# Mutating a minibinder against an HNH nuclease domain protein

The starting design was an 88-residue, three-helix minibinder set against an HNH nuclease domain-containing protein from Alphaproteobacteria, mainly through its second and third helices.

Target sequence: MGVYTFGDAADIVHGRIGGRKAFPKKLKQDLIALHGSRDAITHTLLPEACLQIDHRIPYEISGDDGSFDPSLFMLLDASSNRQKSWACEHCPNFSGARSPDFCKSCFWAFPEHYTHICGEPCRRIDLIWSGQETLIYDHLAQQAVNDGISLADLIKRKLNE

Starting binder: QSPMSSAEIAAAIRELRESFLRRAEEIAQRYRETGDPAQAERELEALQIEYEARAIALAMLDDDVEEEQFNIHAATKDHRRELFRLQQ

Folding the sequences together gives this model.
């Protein structure tokens, strides 16, 4: 009898008591169709075999409804998935109120658009200069080098003037 | 190299999972005896890293094995959370 789970009870069999299910292959295919075969945290393209499916919001906080709606899940390589698990387990929300709404704006659950990382506030915007606008970018980048600061700091400085 | 059949790969994944669960239970028993959560967490993390790497190597031989990789990760999370009672 070699099929057992961790913890205490014999009613935990194959690691599925309490609601975790093996994910259907269709879910992984849907996530790859939506996001590409890439890690959600690093955006690195990886073979499908290197990507794991996990819940965006930790299962212990929000569970799932069994529908396997792709919007509730994300693709992660093993390293990213371990980092996310560690971050979430040390998050004040996980040890405290376990509010799903808290996770809906968190980097670890929604790295595409977030306003905090485990409660630490942050704001991110991506800017693209294209065509002739790259001349402006190149000028600012050179000015940042001359001033010994990052381009981001230079831009923030100019916008606060 | 002679390729493993799908049946051989599936058997290897099953054996890997069973070995993982046995070793994870040994870690849990040591924690229950020692009460040292930092040691148990270090041992479990090391076990997870080793077994996930082995599962990925097998999964790259057959596209149908990614569920077994998830099972190891999920089982590790469940074991850690139960062992350390993160639900205070």
């Amino acid at each position: 009898m070699g099929v057992y789970t961790f913890g205490d009870a014999a009613d935990i069999v194959h690691g599925r008591i309490g609601g975790r299910k093996a994910f259907p292959k269709k879910l992984k295919q849907d996530l790859i169709a939506l996001h590409g075969s890439r890690d959600a945290i690093t955006h690195t393209l990886l073979p499908e075999a290197c990507l794991q499916i996990d819940h965006r919001i930790p299962y212990e906080i929000s569970g799932d409804d069994g529908s396997f709606d792709p919007s509730l899940f994300m693709l992660l390589d093993a390293s990213s998935n371990r980092q996310k698990s560690w971050a979430c387990e040390h998050c004040p929300n996980f040890s405290g109120a376990r509010s799903p709404d808290f996770c809906k704006s968190c980097f670890w659950a929604f790295p595409e658009h977030y306003t905090h990382i485990c409660g630490e506030p942050c704001r991110r915007i991506d800017l693209i200069w294209s065509g002739q606008e790259t001349l402006i970018y190149d000028h600012l980048a050179q000015q940042a080098v001359n001033d010994g600061i990052s381009l981001a700091d230079l831009i923030k400085r100019k916008l606060n003037e | 190299q002679s390729p493993m059949s799908s049946a051989e790969i599936a058997a290897a994944i099953r054996e890997l999972r069973e070995s993982f669960l046995r070793r994870a239970e040994e870690i849990a028993q040591r924690y229950r005896e020692t009460g040292d959560p930092a040691q148990a967490e270090r041992e479990l993390e090391a076990l997870q890293i080793e077994y996930e790497a082995r599962a990925i190597a097998l999964a790259m031989l057959d596209d149908d094995v990614e569920e077994e990789q998830f099972n190891i990760h999920a089982a590790t999370k469940d074991h850690r959370r139960e062992l350390f009672r993160l639900q205070q």

On helix 2, binder Glu52 formed a salt bridge with target Arg82. On helix 3, binder Gln69 and His73 made hydrogen bonds, while a run of charged side chains paired with target Arg20, Asp54, Glu60 and Glu89. All structures were predicted, and each outcome came from comparing computed interfaces, not from measurement.

## 1. Glutamate 18 to methionine

Binder Glu18, in helix 1, had no consistent target contact. The mutant ranked lower and was dropped. It could not be placed reliably on the target, which the contacts did not explain.

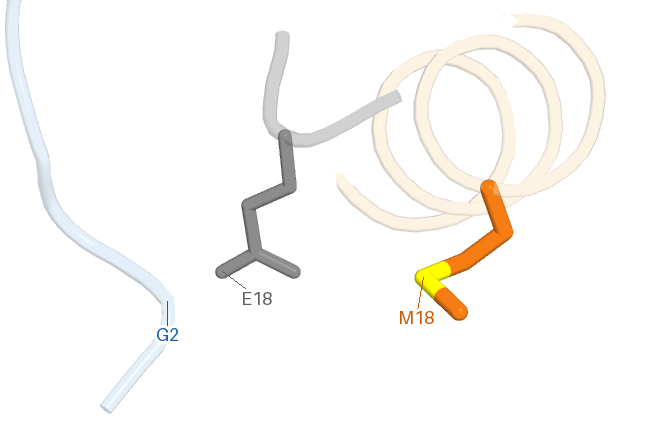
Glutamate 18 (gray) to methionine (orange), overlaid on the parent's pose, with target Gly2 (blue). These views use one predicted model apiece and draw its polar contacts as dashes; only those that persist from model to model count as bonds in the text.

## 2. Leucine 86 to tryptophan

Binder Leu86, near the end of helix 3, made no lasting contact either. Tryptophan was predicted to stabilize the complex, and this design became the parent. The new ring found no steady partner, so the cause was unclear. Elsewhere, binder Phe70 gained packing against target Arg20, and binder Lys77 left target Ser85.

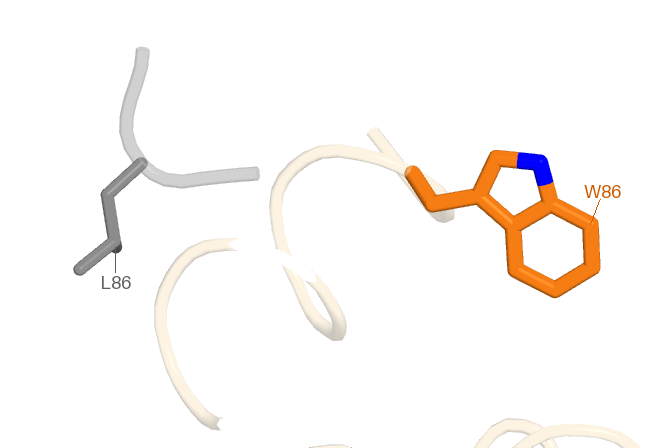
Leucine 86 to tryptophan, with the old binder overlaid on the new pose and no target residue near enough to draw.

## 3. Glutamate 52 to leucine and aspartate 63 to alanine

Binder Glu52 lay against target Ala78 and paired with Arg82, while the binder's loop residue Asp63 grazed target Lys25. The design ranked far lower and was discarded, with no dependable binding pose. Losing the salt bridge was a plausible cause, although neither mutation was tested alone.

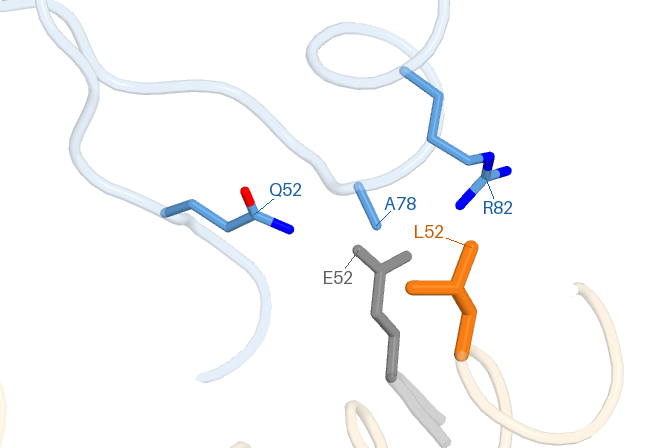
Glutamate 52 to leucine, overlaid on the parent's pose, with target Gln52, Ala78 and Arg82.

## 4. Histidine 79 to phenylalanine

In the parent, binder His79 on helix 3 rested against target Tyr4. The mutant was predicted to bind better and was carried forward. Phe79 touched both Tyr4 and Phe6 of the target, suggesting that a nonpolar ring suited this aromatic patch.

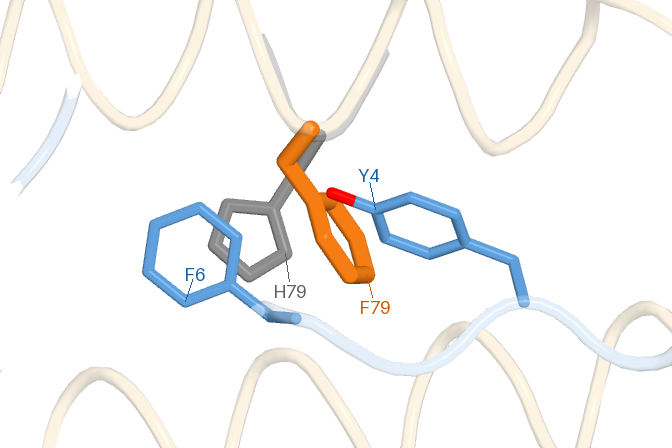
Histidine 79 to phenylalanine, with target Tyr4 and Phe6.

## 5. Arginine 14 to aspartate and alanine 59 to glycine

Binder Arg14 in helix 1 had no regular partner, and Ala59 in helix 2 only brushed target Ala49. Predicted binding was much worse, so the parent stayed. No convincing pose emerged. Aspartate and glycine both form helices poorly, so the binder's own fold may have suffered.

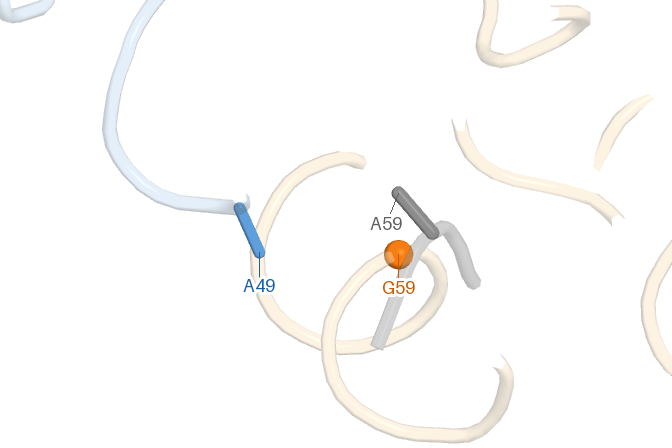
Alanine 59 to glycine, with target Ala49.

## 6. Glutamine 69 to lysine

Binder Gln69 hydrogen-bonded to the target's Ala49 backbone and to Gln52, against which it also packed. Lysine ranked lower and was not kept. The binder shifted, leaving Lys69 without a steady contact, and lost packing on target Phe23 and Phe6. New polar links to target Gln52 and Arg20 apparently did not compensate.

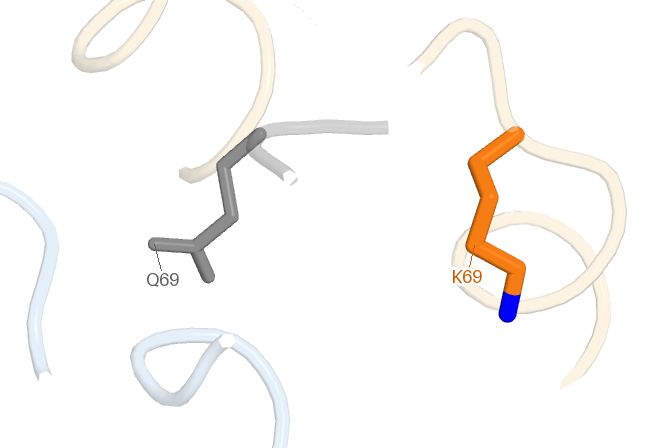
Glutamine 69 to lysine, with the old binder overlaid on the new pose and no target residue within drawing range.

## 7. Phenylalanine 70 to asparagine and tryptophan 86 to glutamine

On binder helix 3, Phe70 packed against target Arg20, Phe23 and Asp54, while Trp86 skimmed target Met1 and Gly2. The pair ranked higher and became the parent.

Binder Asn70 touched target Gln52 and hydrogen-bonded to the Ile53 backbone, and binder Gln86 bonded to the backbone of target Gly2. Binder Phe20, Glu52 and Asp78 also gained contacts with target Ile17, Gln52 and Arg16, respectively. Amides suit exposed backbone groups, which may have helped, but neither mutation could be credited separately.

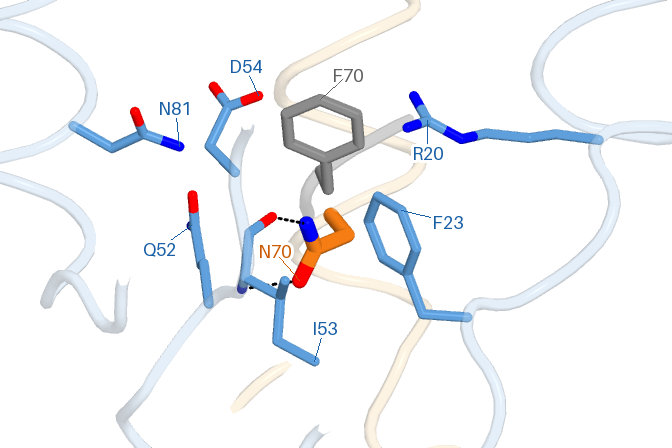
Phenylalanine 70 to asparagine, with target Arg20, Phe23, Gln52, Ile53, Asp54 and Asn81.

## 8. Arginine 32 to asparagine and lysine 77 to leucine

Binder Arg32 in helix 1 leaned on target Phe6, and binder Lys77 in helix 3 paired with target Glu60. The mutations were predicted to destabilize the complex greatly and were dropped. The binder's placement became uncertain, perhaps partly because leucine offered no charge to an acidic patch.

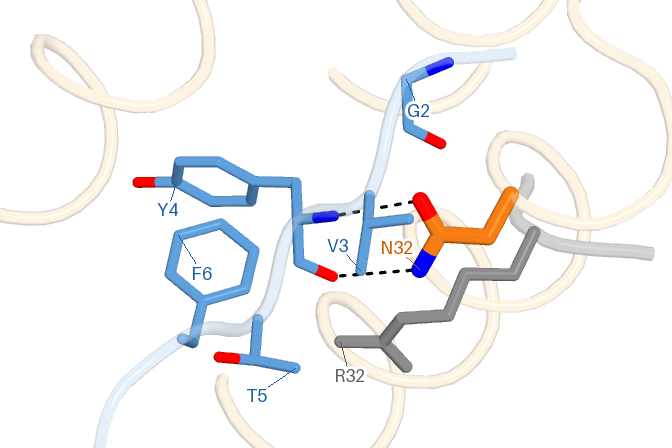
Arginine 32 to asparagine, with target Gly2 through Phe6.

## 9. Glutamate 82 to leucine

Binder Glu82, on helix 3, packed against target Tyr4, Ala9 and Ile12. Leucine ranked lower, so glutamate stayed. Leu82 traded target Ala9 for Asp8, and binder Phe79 lost target Val13. A greasy side chain beside an acid, along with disturbed packing nearby, could have accounted for this.

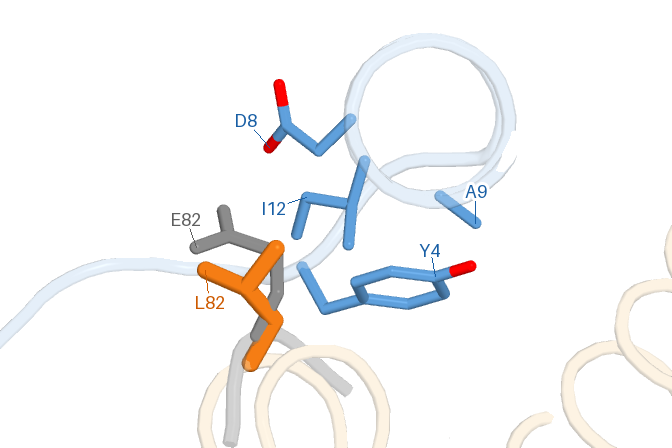
Glutamate 82 to leucine, with target Tyr4, Asp8, Ala9 and Ile12.

## 10. Histidine 73 to phenylalanine

Binder His73 hydrogen-bonded to target Asn81 and Ser85 from the middle of helix 3. This design was predicted to bind far worse and was set aside. Phe73 lay against target Gln52 in a shifted pose, which gained contacts with target Lys28 and Asp54. Losing histidine's bonds, binder Phe20's packing and binder Glu52's bond to target Gln52 probably outweighed those gains in this parent.

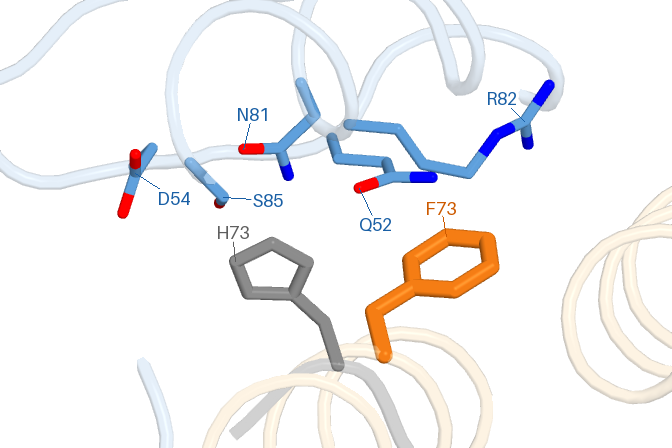
Histidine 73 to phenylalanine, with target Gln52, Asp54, Asn81, Arg82 and Ser85.

## 11. Glutamine 69 to lysine

This mutation was repeated on the parent from design 7, where binder Gln69 still held the target's Ala49 backbone and Gln52. It ranked far lower and was again dropped. No reliable pose was found, suggesting that lysine could not replace glutamine's hydrogen bonds in these surroundings.

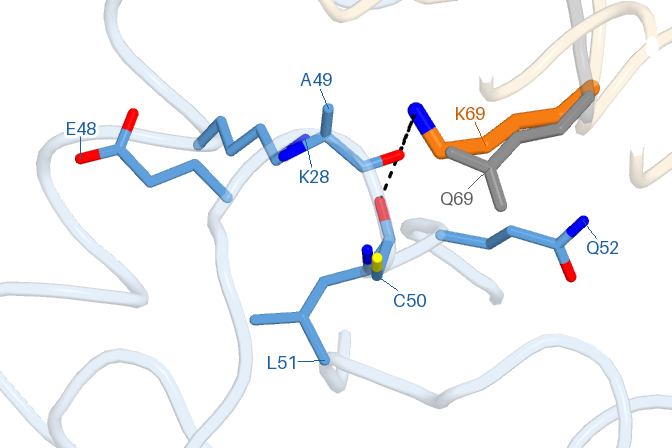
Glutamine 69 to lysine, with target Lys28 and Glu48 through Gln52.

## 12. Alanine 59 to valine and alanine 75 to isoleucine

Binder Ala59 lightly touched target Ala49, and binder Ala75 on helix 3 sat against target Arg16 and Ile17. A large destabilization was predicted, and both alanines stayed. The mutant had no trustworthy placement, possibly because the branched side chains crowded the interface or strained the helices.

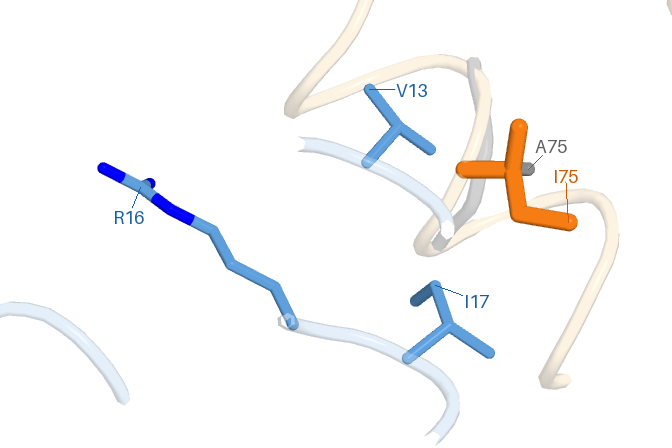
Alanine 75 to isoleucine, with target Val13, Arg16 and Ile17.

## 13. Glutamine 69 to lysine and histidine 73 to phenylalanine

These binder residues lay one helical turn apart, Gln69 bonding to target Ala49 and Gln52, and His73 to target Asn81 and Ser85. Together the mutations were predicted to stabilize the complex, giving a new parent.

In a shifted pose, binder Lys69 hydrogen-bonded to target Gln52 and the backbones of Ala49 and Leu51, despite the like charge of target Lys28 nearby. Binder Phe73 packed against target Gln52 and Ala78. The gains and losses elsewhere resembled design 10, with binder Asn71 additionally reaching target Ile17.

Each mutation alone had ranked far lower on this same parent. Phenylalanine may have favored a pose in which lysine could reach the backbone carbonyls, with those bonds in turn paying for the shift.

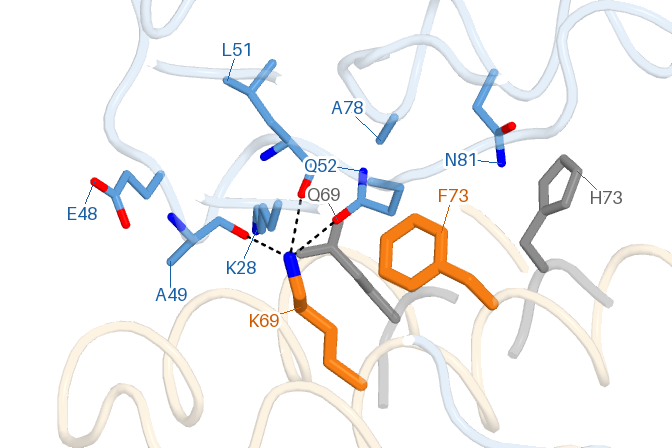
Glutamine 69 to lysine and histidine 73 to phenylalanine, with target Lys28, Glu48, Ala49, Leu51, Gln52, Ala78 and Asn81.

## 14. Aspartate 64 to asparagine and lysine 77 to leucine

The binder's loop residue Asp64 formed a salt bridge with target Lys25, and binder Lys77 formed another with target Asp54. The design ranked far below the parent and was discarded. Its pose was uncertain, plausibly because both charge pairs were removed, though their shares could not be separated.

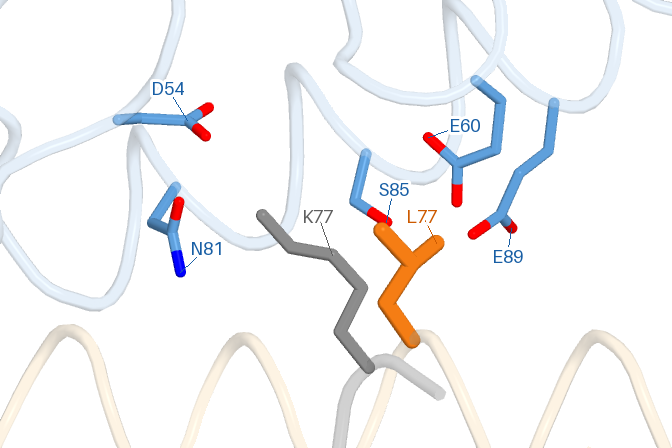
Lysine 77 to leucine, overlaid on the parent's pose, with target Asp54, Glu60, Asn81, Ser85 and Glu89.

## 15. Glutamate 66 to arginine

Binder Glu66, early in helix 3, packed against target Lys28 and formed a salt bridge with it. The mutant was predicted to bind much worse and was not kept. It could not be positioned with confidence, probably because reversing the charge turned attraction into repulsion.

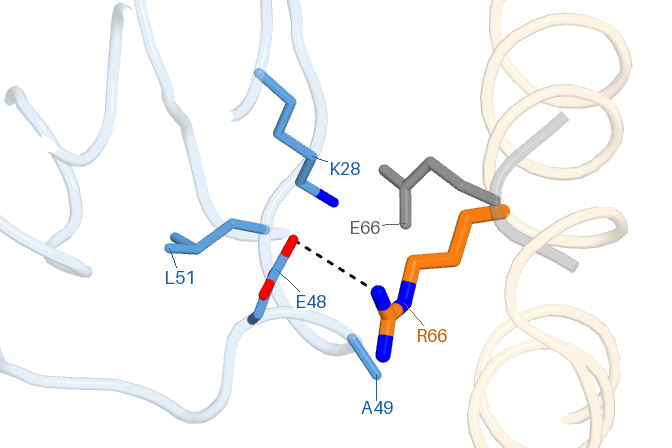
Glutamate 66 to arginine, with target Lys28, Glu48, Ala49 and Leu51.

## What the predictions favored

Design 13 was the best overall, ranking far above the start with a confidently predicted interface. It carried Lys69, Asn70, Phe73, Phe79 and Gln86.

Final binder: QSPMSSAEIAAAIRELRESFLRRAEEIAQRYRETGDPAQAERELEALQIEYEARAIALAMLDDDVEEEKNNIFAATKDFRRELFRQQQ

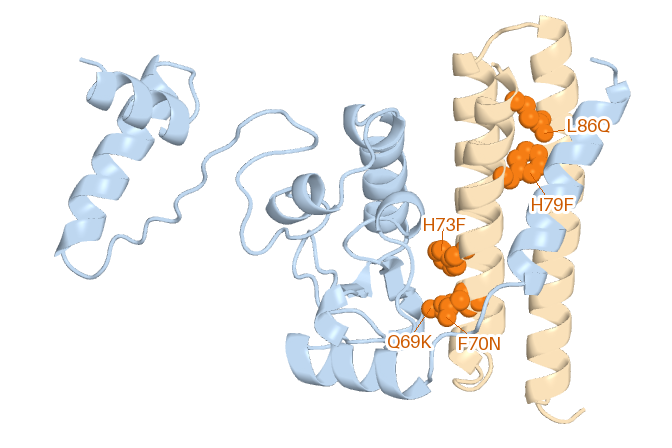
The final complex, with the target pale blue, the binder pale orange and side chains that differ from the start as orange spheres.

Helix 3 carried most of the interface. At its center, the predictions favored binder Lys69 and Phe73 as a pair, one donating hydrogen bonds to the target backbone and the other packing beside it. They also favored a nonpolar ring at binder position 79, which ended against target Ala9, Ala10 and Val13, and amides at binder positions 70 and 86, tested only together.

Complementary charges surrounded these contacts. Binder Glu52, Asp64, Glu66, Asp78 and Glu82 met target Arg82, Lys25, Lys28, Arg20 and Arg16, respectively. Binder Lys77, Arg80 and Arg81 faced the target's acidic Asp54, Glu60 and Glu89.

The predictions favored preserving this pattern, since every design that neutralized or reversed one of those charges ranked lower, though often alongside another mutation. They also argued against methionine at binder position 18, the combinations that put glycine or branched residues in place of binder Ala59 or Ala75, and introducing either Lys69 or Phe73 without the other.